# Mutating an antibody against a LuxR family regulator

A lone phenylalanine sits on a helix of our target, a LuxR family transcriptional regulator from Pseudomonadota. It has a lysine and an aspartate for neighbors, and just beyond it a short loop leads into another helix. This is the surface that our binder, an antibody Fv, is modelled against.

Target sequence: MPRLTPTQIKVLRGVHSGLLNKQIAFDLGIAEATVKVHMTALMRKLNVRNRTQAAIVAQGLAIGGS

Starting design: VH: EVQLVQSGAEVKKPGESLKISCKGSGYTFPFDGTGWVRQMPGKGLEWMGMILADYNRIRYSPSFQGQVTISADKSITTAYLQWSSLKASDTAMYYCARVRELDKAVIMDPWGQGTLVTVSS VL: DIVMTQTPLSSPVTLGQPASISCRSSQSLVHPMGHTILSWLQQRPGQPPRLLIYKASNRFSGVPDRFSGSGAGTDFTLKISRVEAEDVGVYYCMQTLGAPYTFGGGTKVEIK

Co-folded model of the target and the binder:
């Protein structure tokens, strides 16, 4: 697994669950702008270009909290 | 004008149920959070939790999870705070507030006028 | 949970003189974009809280310029340059960097 921060893991888990950035922000109690910063950082670490690719990679990484 | 109007003061006995309300107006109610804050007599402020009505998502403070129920009815732009069995220690002022993003920061503004709940035997 | 600690508990001030209120957080309130997510609230007697300052130093709309906020990281200050009678009340710092949101214990400003 790429070395994601705890917050980046939580954001990626939300993406894998199909949540919008606003929903992820609400669940974490942070600003949507902050979620976007974490999304950019985690997508760079996963070497993906968009949210859909991040969700697919998350599926392969079993990031859904088994 | 953005406003939050809360239901009136309540005098209850221990063991009774209660549901208080917070009606929002002047903004797109379902798309901003509504938070609940307790202020015990002569004490400070305690964040209880919040709801995002559009997605029916609720976040509780750990101290209040299982103690109260937060809900909303977006058709009448109203959030609720509910107890199934009140205790004397629930005597407090309860505020609601809009939880929103301003300039990339979460803020709570505006606040409702408060609902005084008195629980005494 | 982020613990917020305010001092002093009470600040009696002569009318027209400055007041200074301190707040300390148990961890940094700086988010990834570099902003400090600290608000100051005012609660006048018998009234709900109202927002004065957000992001440590930004005055909210309609707030008089005698109120100013400063600080970053973990140490914050609210200053009232010249206290007026209407400034009597309890002042709270609040963090919204992440849930659960937490408040300082409050500082009562009163005229002596």
């Amino acid at each position: 697994m790429p070395r994601l921060t705890p917050t980046q893991i939580k954001v990626l888990r939300g993406v894998h669950s199909g949540l919008l950035n606003k929903q992820i922000a609400f669940d974490l109690g942070i600003a949507e702008a902050t979620v976007k910063v974490h999304m950019t950082a985690l997508m760079r670490k996963l070497n993906v270009r968009n949210r859909t690719q991040a969700a697919i990679v998350a599926q392969g990484l079993a990031i859904g909290g088994s | 004008e953005v406003q939050l109007v809360q239901s009136g003061a309540e005098v209850k006995k221990p063991g009774e149920s209660l549901k208080i309300s917070c009606k929002g107006s002047g903004y797109t109610f379902p798309f901003d959070g509504t938070g609940w804050v307790r202020q015990m007599p002569g004490k400070g402020l305690e964040w209880m939790g919040m709801i995002l009505a559009d997605y029916n998502r609720i976040r509780y403070s750990p101290s209040f999870q299982g103690q109260v129920t937060i809900s909303a009815d977006k058709s009448i732009t109203t959030a609720y705070l509910q107890w199934s069995s009140l205790k004397a220690s629930d005597t407090a002022m309860y505020y609601c507030a809009r939880v929103r993003e301003l300039d990339k920061a979460v803020i709570m503004d505006p606040w409702g006028q408060g609902t005084l709940v008195t629980v005494s035997s | 949970d982020i613990v917020m600690t305010q001092t002093p508990l009470s600040s009696p001030v002569t009318l027209g003189q400055p007041a200074s209120i301190s707040c300390r957080s148990s961890q940094s309130l700086v988010h990834p974009m570099g902003h400090t997510i600290l608000s100051w609230l005012q609660q006048r007697p018998g009234q709900p809280p109202r927002l004065l300052i957000y992001k440590a130093s930004n005055r909210f709309s309609g707030v008089p310029d005698r109120f100013s906020g400063s600080g970053a990281g973990t140490d914050f200050t609210l200053k009232i340059s010249r206290v007026e009678a209407e400034d009597v009340g309890v002042y709270y710092c609040m963090q919204t960097l992440g849930a659960p949101y937490t408040f300082g214990g409050g500082t009562k400003v009163e005229i002596k």

Every structure and outcome here comes from prediction, not from measurement. Binder residues carry H: for the heavy chain or L: for the light chain, and target residues have no prefix. Numbering is sequential along each chain and follows no antibody scheme. Each variant is built on, and compared with, the best design so far, which we call the template.

## H:L52W + L:M33I

H:Leu52, in CDR-H2, rests against the target's Phe26, while L:Met33, in CDR-L1, lies on Ala33 and Val37. With tryptophan and isoleucine in their places, predicted binding is down against the template.

The variant has no reliable pose to inspect. Tryptophan may crowd Phe26, or the branched isoleucine may fit poorly where a flexible methionine lay, but the pair does not separate these possibilities.

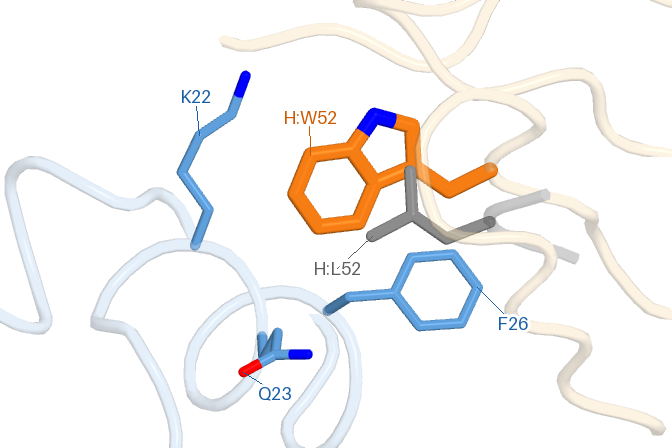
H:L52W beside Lys22, Gln23 and Phe26, with the old side chain in gray, the new one in orange and target residues in blue. Dashes in these pictures mark polar contacts in a single prediction; the description keeps to bonds found in a majority of the models.

## H:R57H

H:Arg57 stretches across Leu19, Gln23 and Phe26 and forms a salt bridge with Asp27. For the H:R57H variant, the predicted strength of binding shrinks.

Where the histidine would sit is uncertain. Being shorter and mostly uncharged, it probably replaces neither arginine's reach nor its pairing with Asp27.

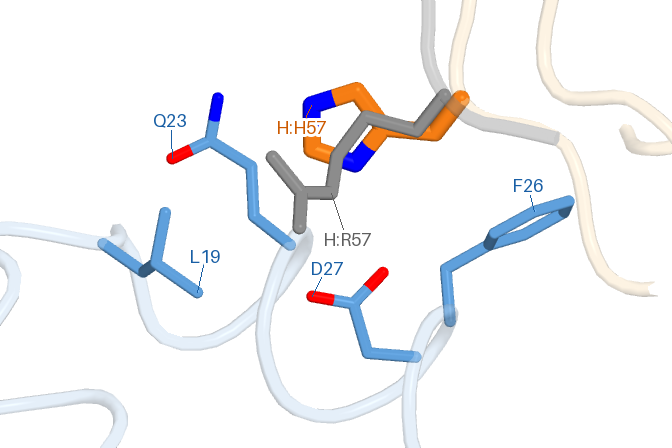
H:R57H with the target's Leu19, Gln23, Phe26 and Asp27.

## H:L52W + H:R57H

This variant combines the two CDR-H2 mutations, replacing a leucine and an arginine that both touch Phe26. What happens to computed binding is that it goes down.

No dependable complex emerges. Histidine at H:57 is already unfavorable alone, and adding the tryptophan evidently does not make up for it.

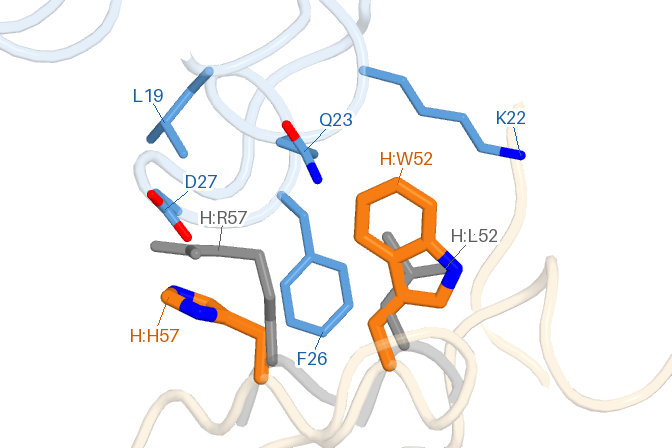
H:L52W + H:R57H among Leu19, Lys22, Gln23, Phe26 and Asp27.

## L:M33L

Here L:Met33, the partner of Ala33 and Val37, becomes leucine. Modelled in complex with the target, the variant is seemingly no different as a binder, and the template is kept.

Leucine covers the same residues, although elsewhere H:Tyr55 loses touch with Leu20. This small nonpolar patch appears to accept a similarly sized hydrophobic side chain, with no special need for sulfur.

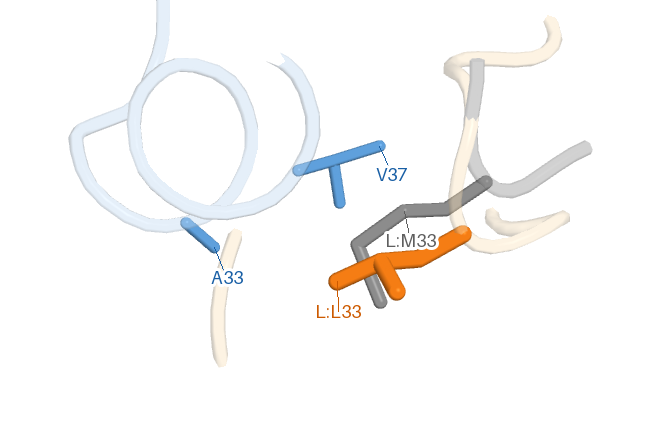
L:M33L next to the target's Ala33 and Val37.

## L:I37L + L:G98P

L:Ile37 has no lasting contact with the target, and L:Gly98, in CDR-L3, only brushes Leu28, Gly29 and Ile30. The prediction for leucine and proline at these positions is unfavorable.

The binder can no longer be placed with confidence. Proline could force a different backbone shape on CDR-L3, or the leucine could disturb the support beneath CDR-L1.

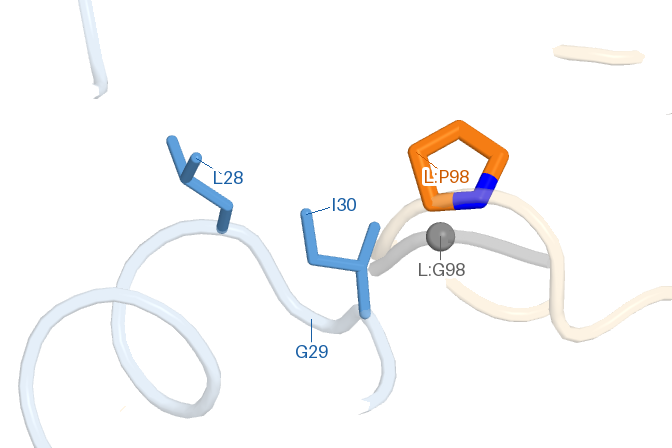
L:G98P near Leu28, Gly29 and Ile30.

## H:E101L

H:Glu101, in CDR-H3, sits against Ala31 and hydrogen-bonds to the backbone of Glu32, close to that residue's own negative charge. With leucine here, the modelled interaction with the target suffers.

The pose is too uncertain to show new contacts. Leucine removes the meeting of like charges, but its side chain cannot hydrogen-bond, so the polar contact may be worth more than the repulsion costs.

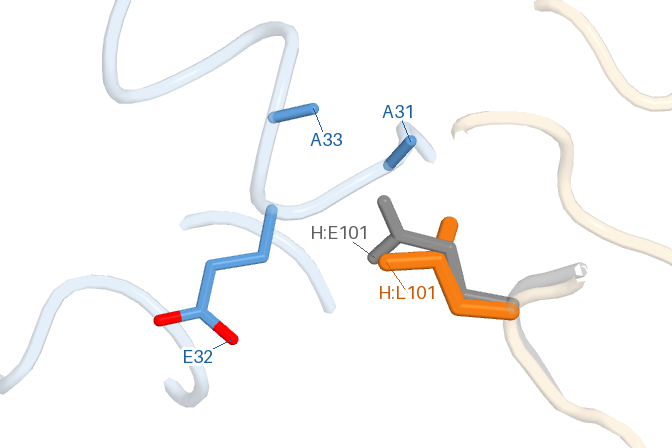
H:E101L laid onto the template's pose, with Ala31, Glu32 and Ala33.

## L:H31L + L:G98Y

L:His31 grazes Thr34, and L:Gly98 skims the stretch from Leu28 to Ile30. With leucine and tyrosine on the binder, expected binding is flat against the template, so neither is carried forward.

The leucine settles onto Thr34, while the tyrosine, for all its size, makes only glancing contact. H:Glu101 also ceases to lie close to the charge of Glu32. These shifts may be minor, or they may cancel.

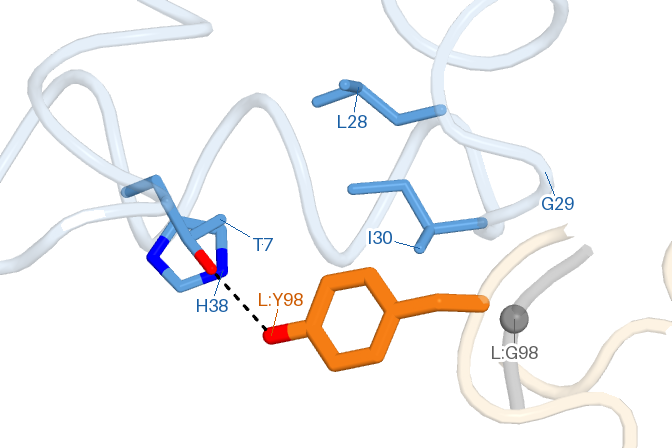
L:G98Y with Thr7, Leu28, Gly29, Ile30 and His38.

## H:R57T

Threonine now replaces H:Arg57, which spans Leu19, Gln23 and Phe26 and pairs with Asp27. For this variant, the computed strength of binding shrinks.

There is no trustworthy pose. Threonine and histidine differ in shape yet fare alike, which suggests that the position depends on arginine's length, its charge, or both.

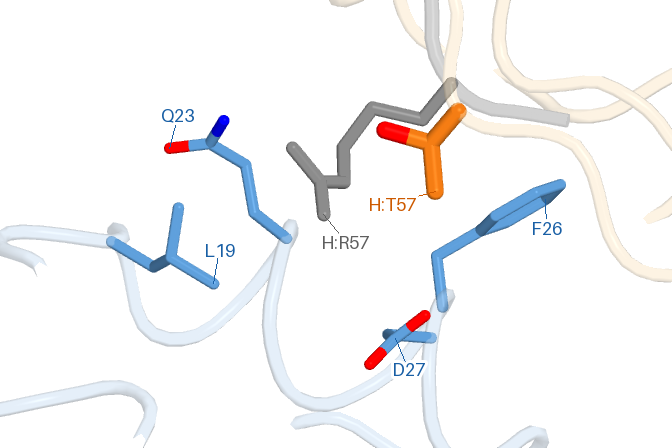
H:R57T facing Leu19, Gln23, Phe26 and Asp27.

## H:M50S + L:Y101L

H:Met50 leans on Phe26, and L:Tyr101 lies against Gly29 while hydrogen-bonding to its backbone. When they become serine and leucine, predicted binding goes down.

The complex is left poorly defined. Serine offers Phe26 much less nonpolar surface, and leucine lacks tyrosine's ring and hydroxyl. Either loss could be responsible.

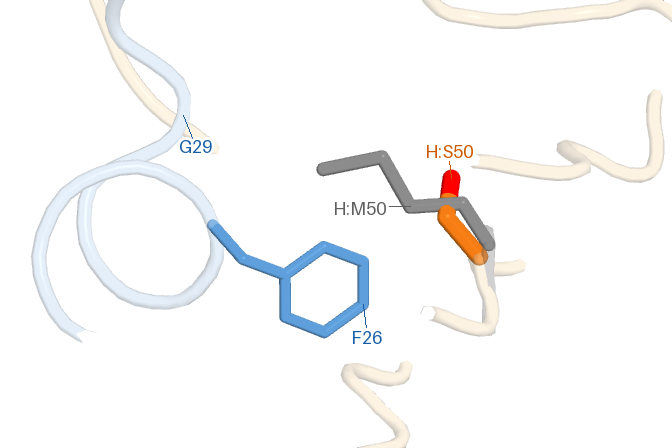
H:M50S with the target's Phe26 and Gly29.

## L:L97D

L:Leu97, in CDR-L3, is at the fringe of the interface, in faint contact with Gly29 and Ile30. Modelled with the target, the aspartate variant is seemingly a far stronger binder, and it becomes the template.

Aspartate touches the same residues just as lightly, so the contacts do not explain this large gain. An indirect effect on the binder's loops is possible.

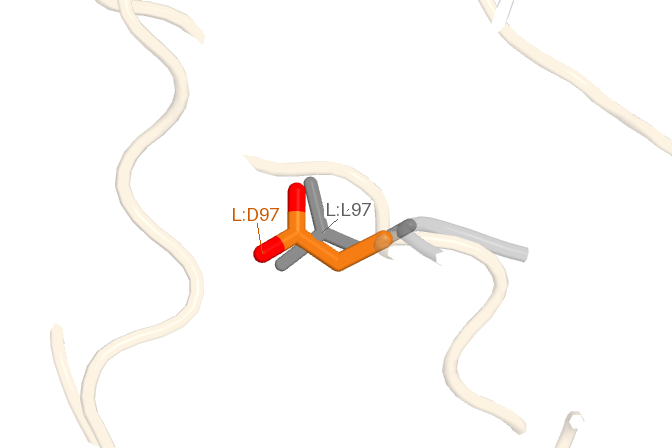
L:L97D, with no target residue close enough to be drawn.

## H:R59N

H:Arg59, in CDR-H2, hydrogen-bonds to the backbone of Asp27. Asparagine in its place is predicted to be strongly unfavorable.

Asparagine keeps that bond and even adds contact with Phe26, so the contacts alone would not suggest such a drop. Arginine's positive charge near the acidic Asp27, or its greater length, may matter beyond the hydrogen bond.

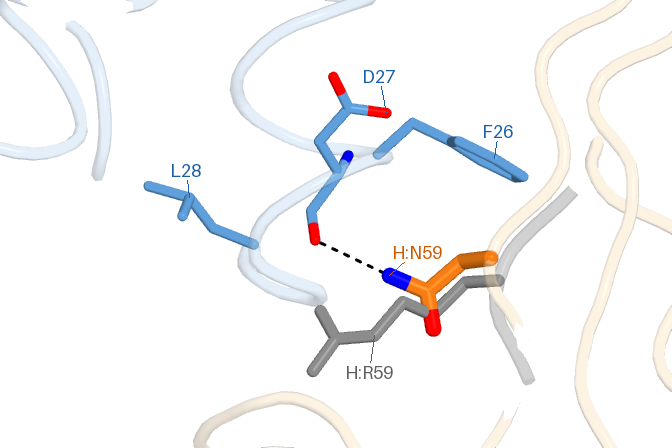
H:R59N beside Phe26, Asp27 and Leu28.

## L:D97F

The template's L:Asp97, which just reaches Gly29 and Ile30, becomes phenylalanine. The computed interaction with the target is essentially unaffected, and aspartate stays.

The ring remains peripheral too, though L:His31 now meets Ile30. Since an acid and an aromatic do about equally well, the earlier gain is hard to credit to negative charge. It may have more to do with replacing leucine.

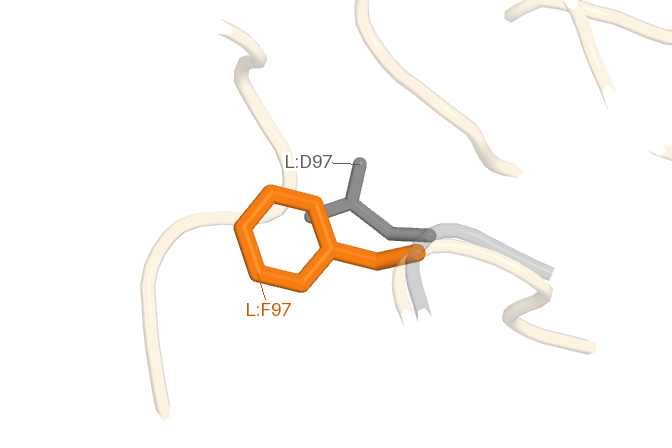
L:D97F, with no target residue near enough to show.

## H:F31D + H:G33P

In CDR-H1, H:Phe31 hydrogen-bonds to Lys22 through its backbone, and H:Gly33 makes no consistent contact. With aspartate and proline on the binder, predicted binding is up, and both mutations join the template.

H:Asp31 retains the backbone bond and adds a salt bridge to Lys22. H:Pro33 presses against Phe26, which H:Arg59 now touches as well. Charge pairing and a snugger fit around the ring are both plausible causes, and neither mutation can be credited alone.

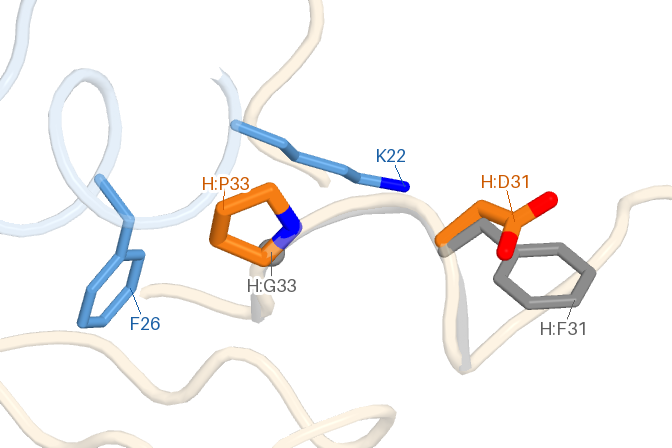
H:F31D + H:G33P with the target's Lys22 and Phe26.

## H:K104G

H:Lys104, in CDR-H3, rests on Ala33, and glycine removes its side chain altogether. For this variant, the expected strength of binding persists, and the template keeps its lysine.

Glycine gives up the Ala33 contact and only brushes Ala31 and Thr34. The lysine's contact therefore seems to contribute little on balance.

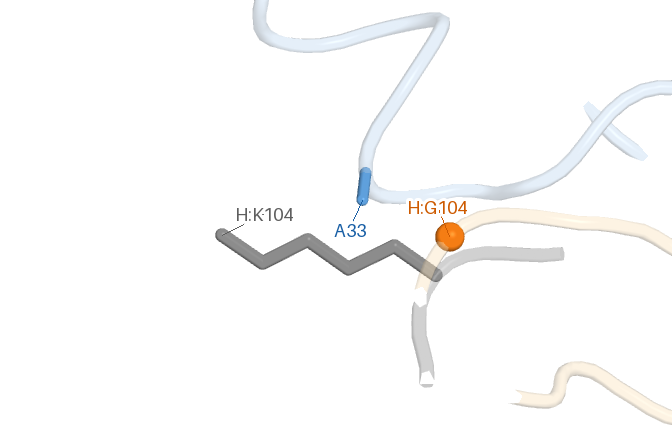
H:K104G next to the target's Ala33.

## L:H31D

In the current template, L:His31 lies against Thr34 and hydrogen-bonds to it. What happens to modelled binding with aspartate here is that it goes up, making this variant the template.

Aspartate itself hardly touches Thr34, but its neighbors gain ground: L:Pro32 reaches Val37, and L:Met33 reaches Thr34. The smaller side chain may let CDR-L1 settle more closely along the helix, outweighing the lost hydrogen bond.

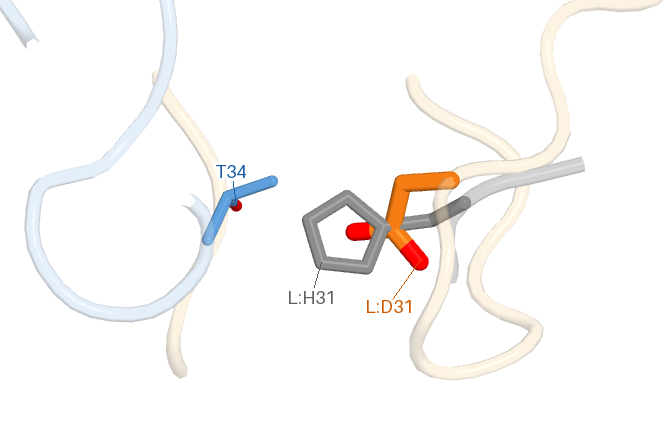
L:H31D near the target's Thr34.

## H:D54K

This mutation reverses the charge of H:Asp54, a CDR-H2 residue with no stable target contact. In the modelled complex, the variant is seemingly no different as a binder, and it is not adopted.

The lysine finds no steady partner either. Elsewhere, H:Arg57 adds packing against Asp27, while H:Asp31 loses its salt bridge to Lys22. Either these changes offset each other or that bridge is a modest contributor.

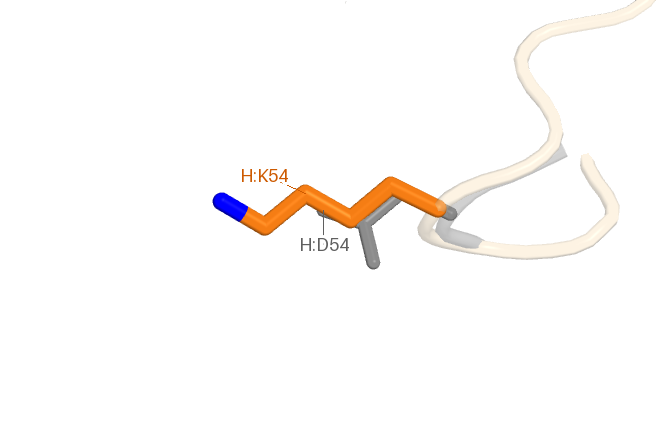
H:D54K, with no target residue within drawing range.

## L:T36N

L:Thr36, in CDR-L1, does not regularly touch the target. With asparagine there, the predicted interaction is unaffected, and the template stands.

Asparagine also stays out of the interface, as one might expect of an exchange between small polar residues away from the contact surface.

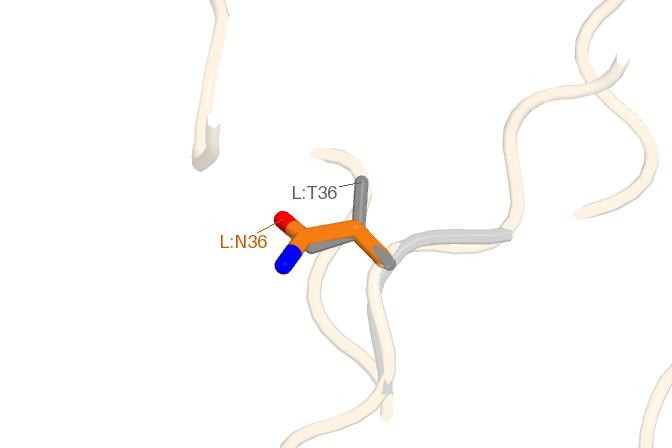
L:T36N, with no target residue close enough to appear.

## The resulting design

The best design overall carries H:F31D + H:G33P + L:H31D + L:L97D. It is predicted to bind far better than the start, and its interface is modelled with confidence.

Final design: VH: EVQLVQSGAEVKKPGESLKISCKGSGYTFPDDPTGWVRQMPGKGLEWMGMILADYNRIRYSPSFQGQVTISADKSITTAYLQWSSLKASDTAMYYCARVRELDKAVIMDPWGQGTLVTVSS VL: DIVMTQTPLSSPVTLGQPASISCRSSQSLVDPMGHTILSWLQQRPGQPPRLLIYKASNRFSGVPDRFSGSGAGTDFTLKISRVEAEDVGVYYCMQTDGAPYTFGGGTKVEIK

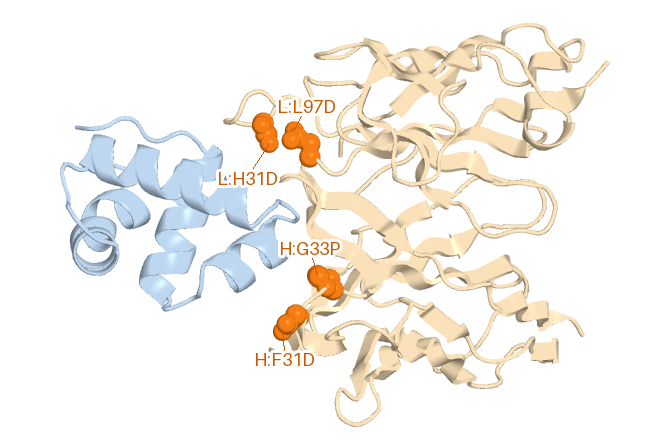
The whole final complex, with the target in pale blue, the binder in pale orange and side chains that differ from the start as orange spheres.

## What this target wants from a binder

The predictions favor a binder that surrounds Phe26 with medium-sized nonpolar side chains and the long stems of arginines. Here these are H:Pro33, H:Met50, H:Leu52, H:Arg57 and H:Arg59. The arginines have the clearest support: both also engage Asp27, and every shorter replacement tried lowers predicted binding. An aspartate at H:31, facing Lys22, is favored together with the proline at H:33.

From Leu28 to Glu32, the target offers its backbone for hydrogen bonds. L:Ala99 meets Leu28 backbone to backbone, L:Tyr101 bonds to Gly29, and H:Glu101 bonds to Glu32, while H:Val106 covers Ile30 and Ala31. Glutamate is preferred to leucine at H:101 despite the acid nearby. Along the following helix, L:Pro32 and L:Met33 supply nonpolar contact, with leucine an apparent alternative at L:33.

At the rim, the predictions favor aspartate over histidine at L:31, and aspartate or phenylalanine over leucine at L:97, a large effect that direct contacts leave unexplained. They tolerate the mutations tried at H:54, H:104 and L:36.

Beyond losing the arginines or H:Glu101, the predictions discourage H:L52W + L:M33I, H:M50S + L:Y101L and L:I37L + L:G98P. Those results apply to pairs, but they suggest caution about large size changes beside Phe26 and about disturbing CDR-L3 where it meets the target's backbone.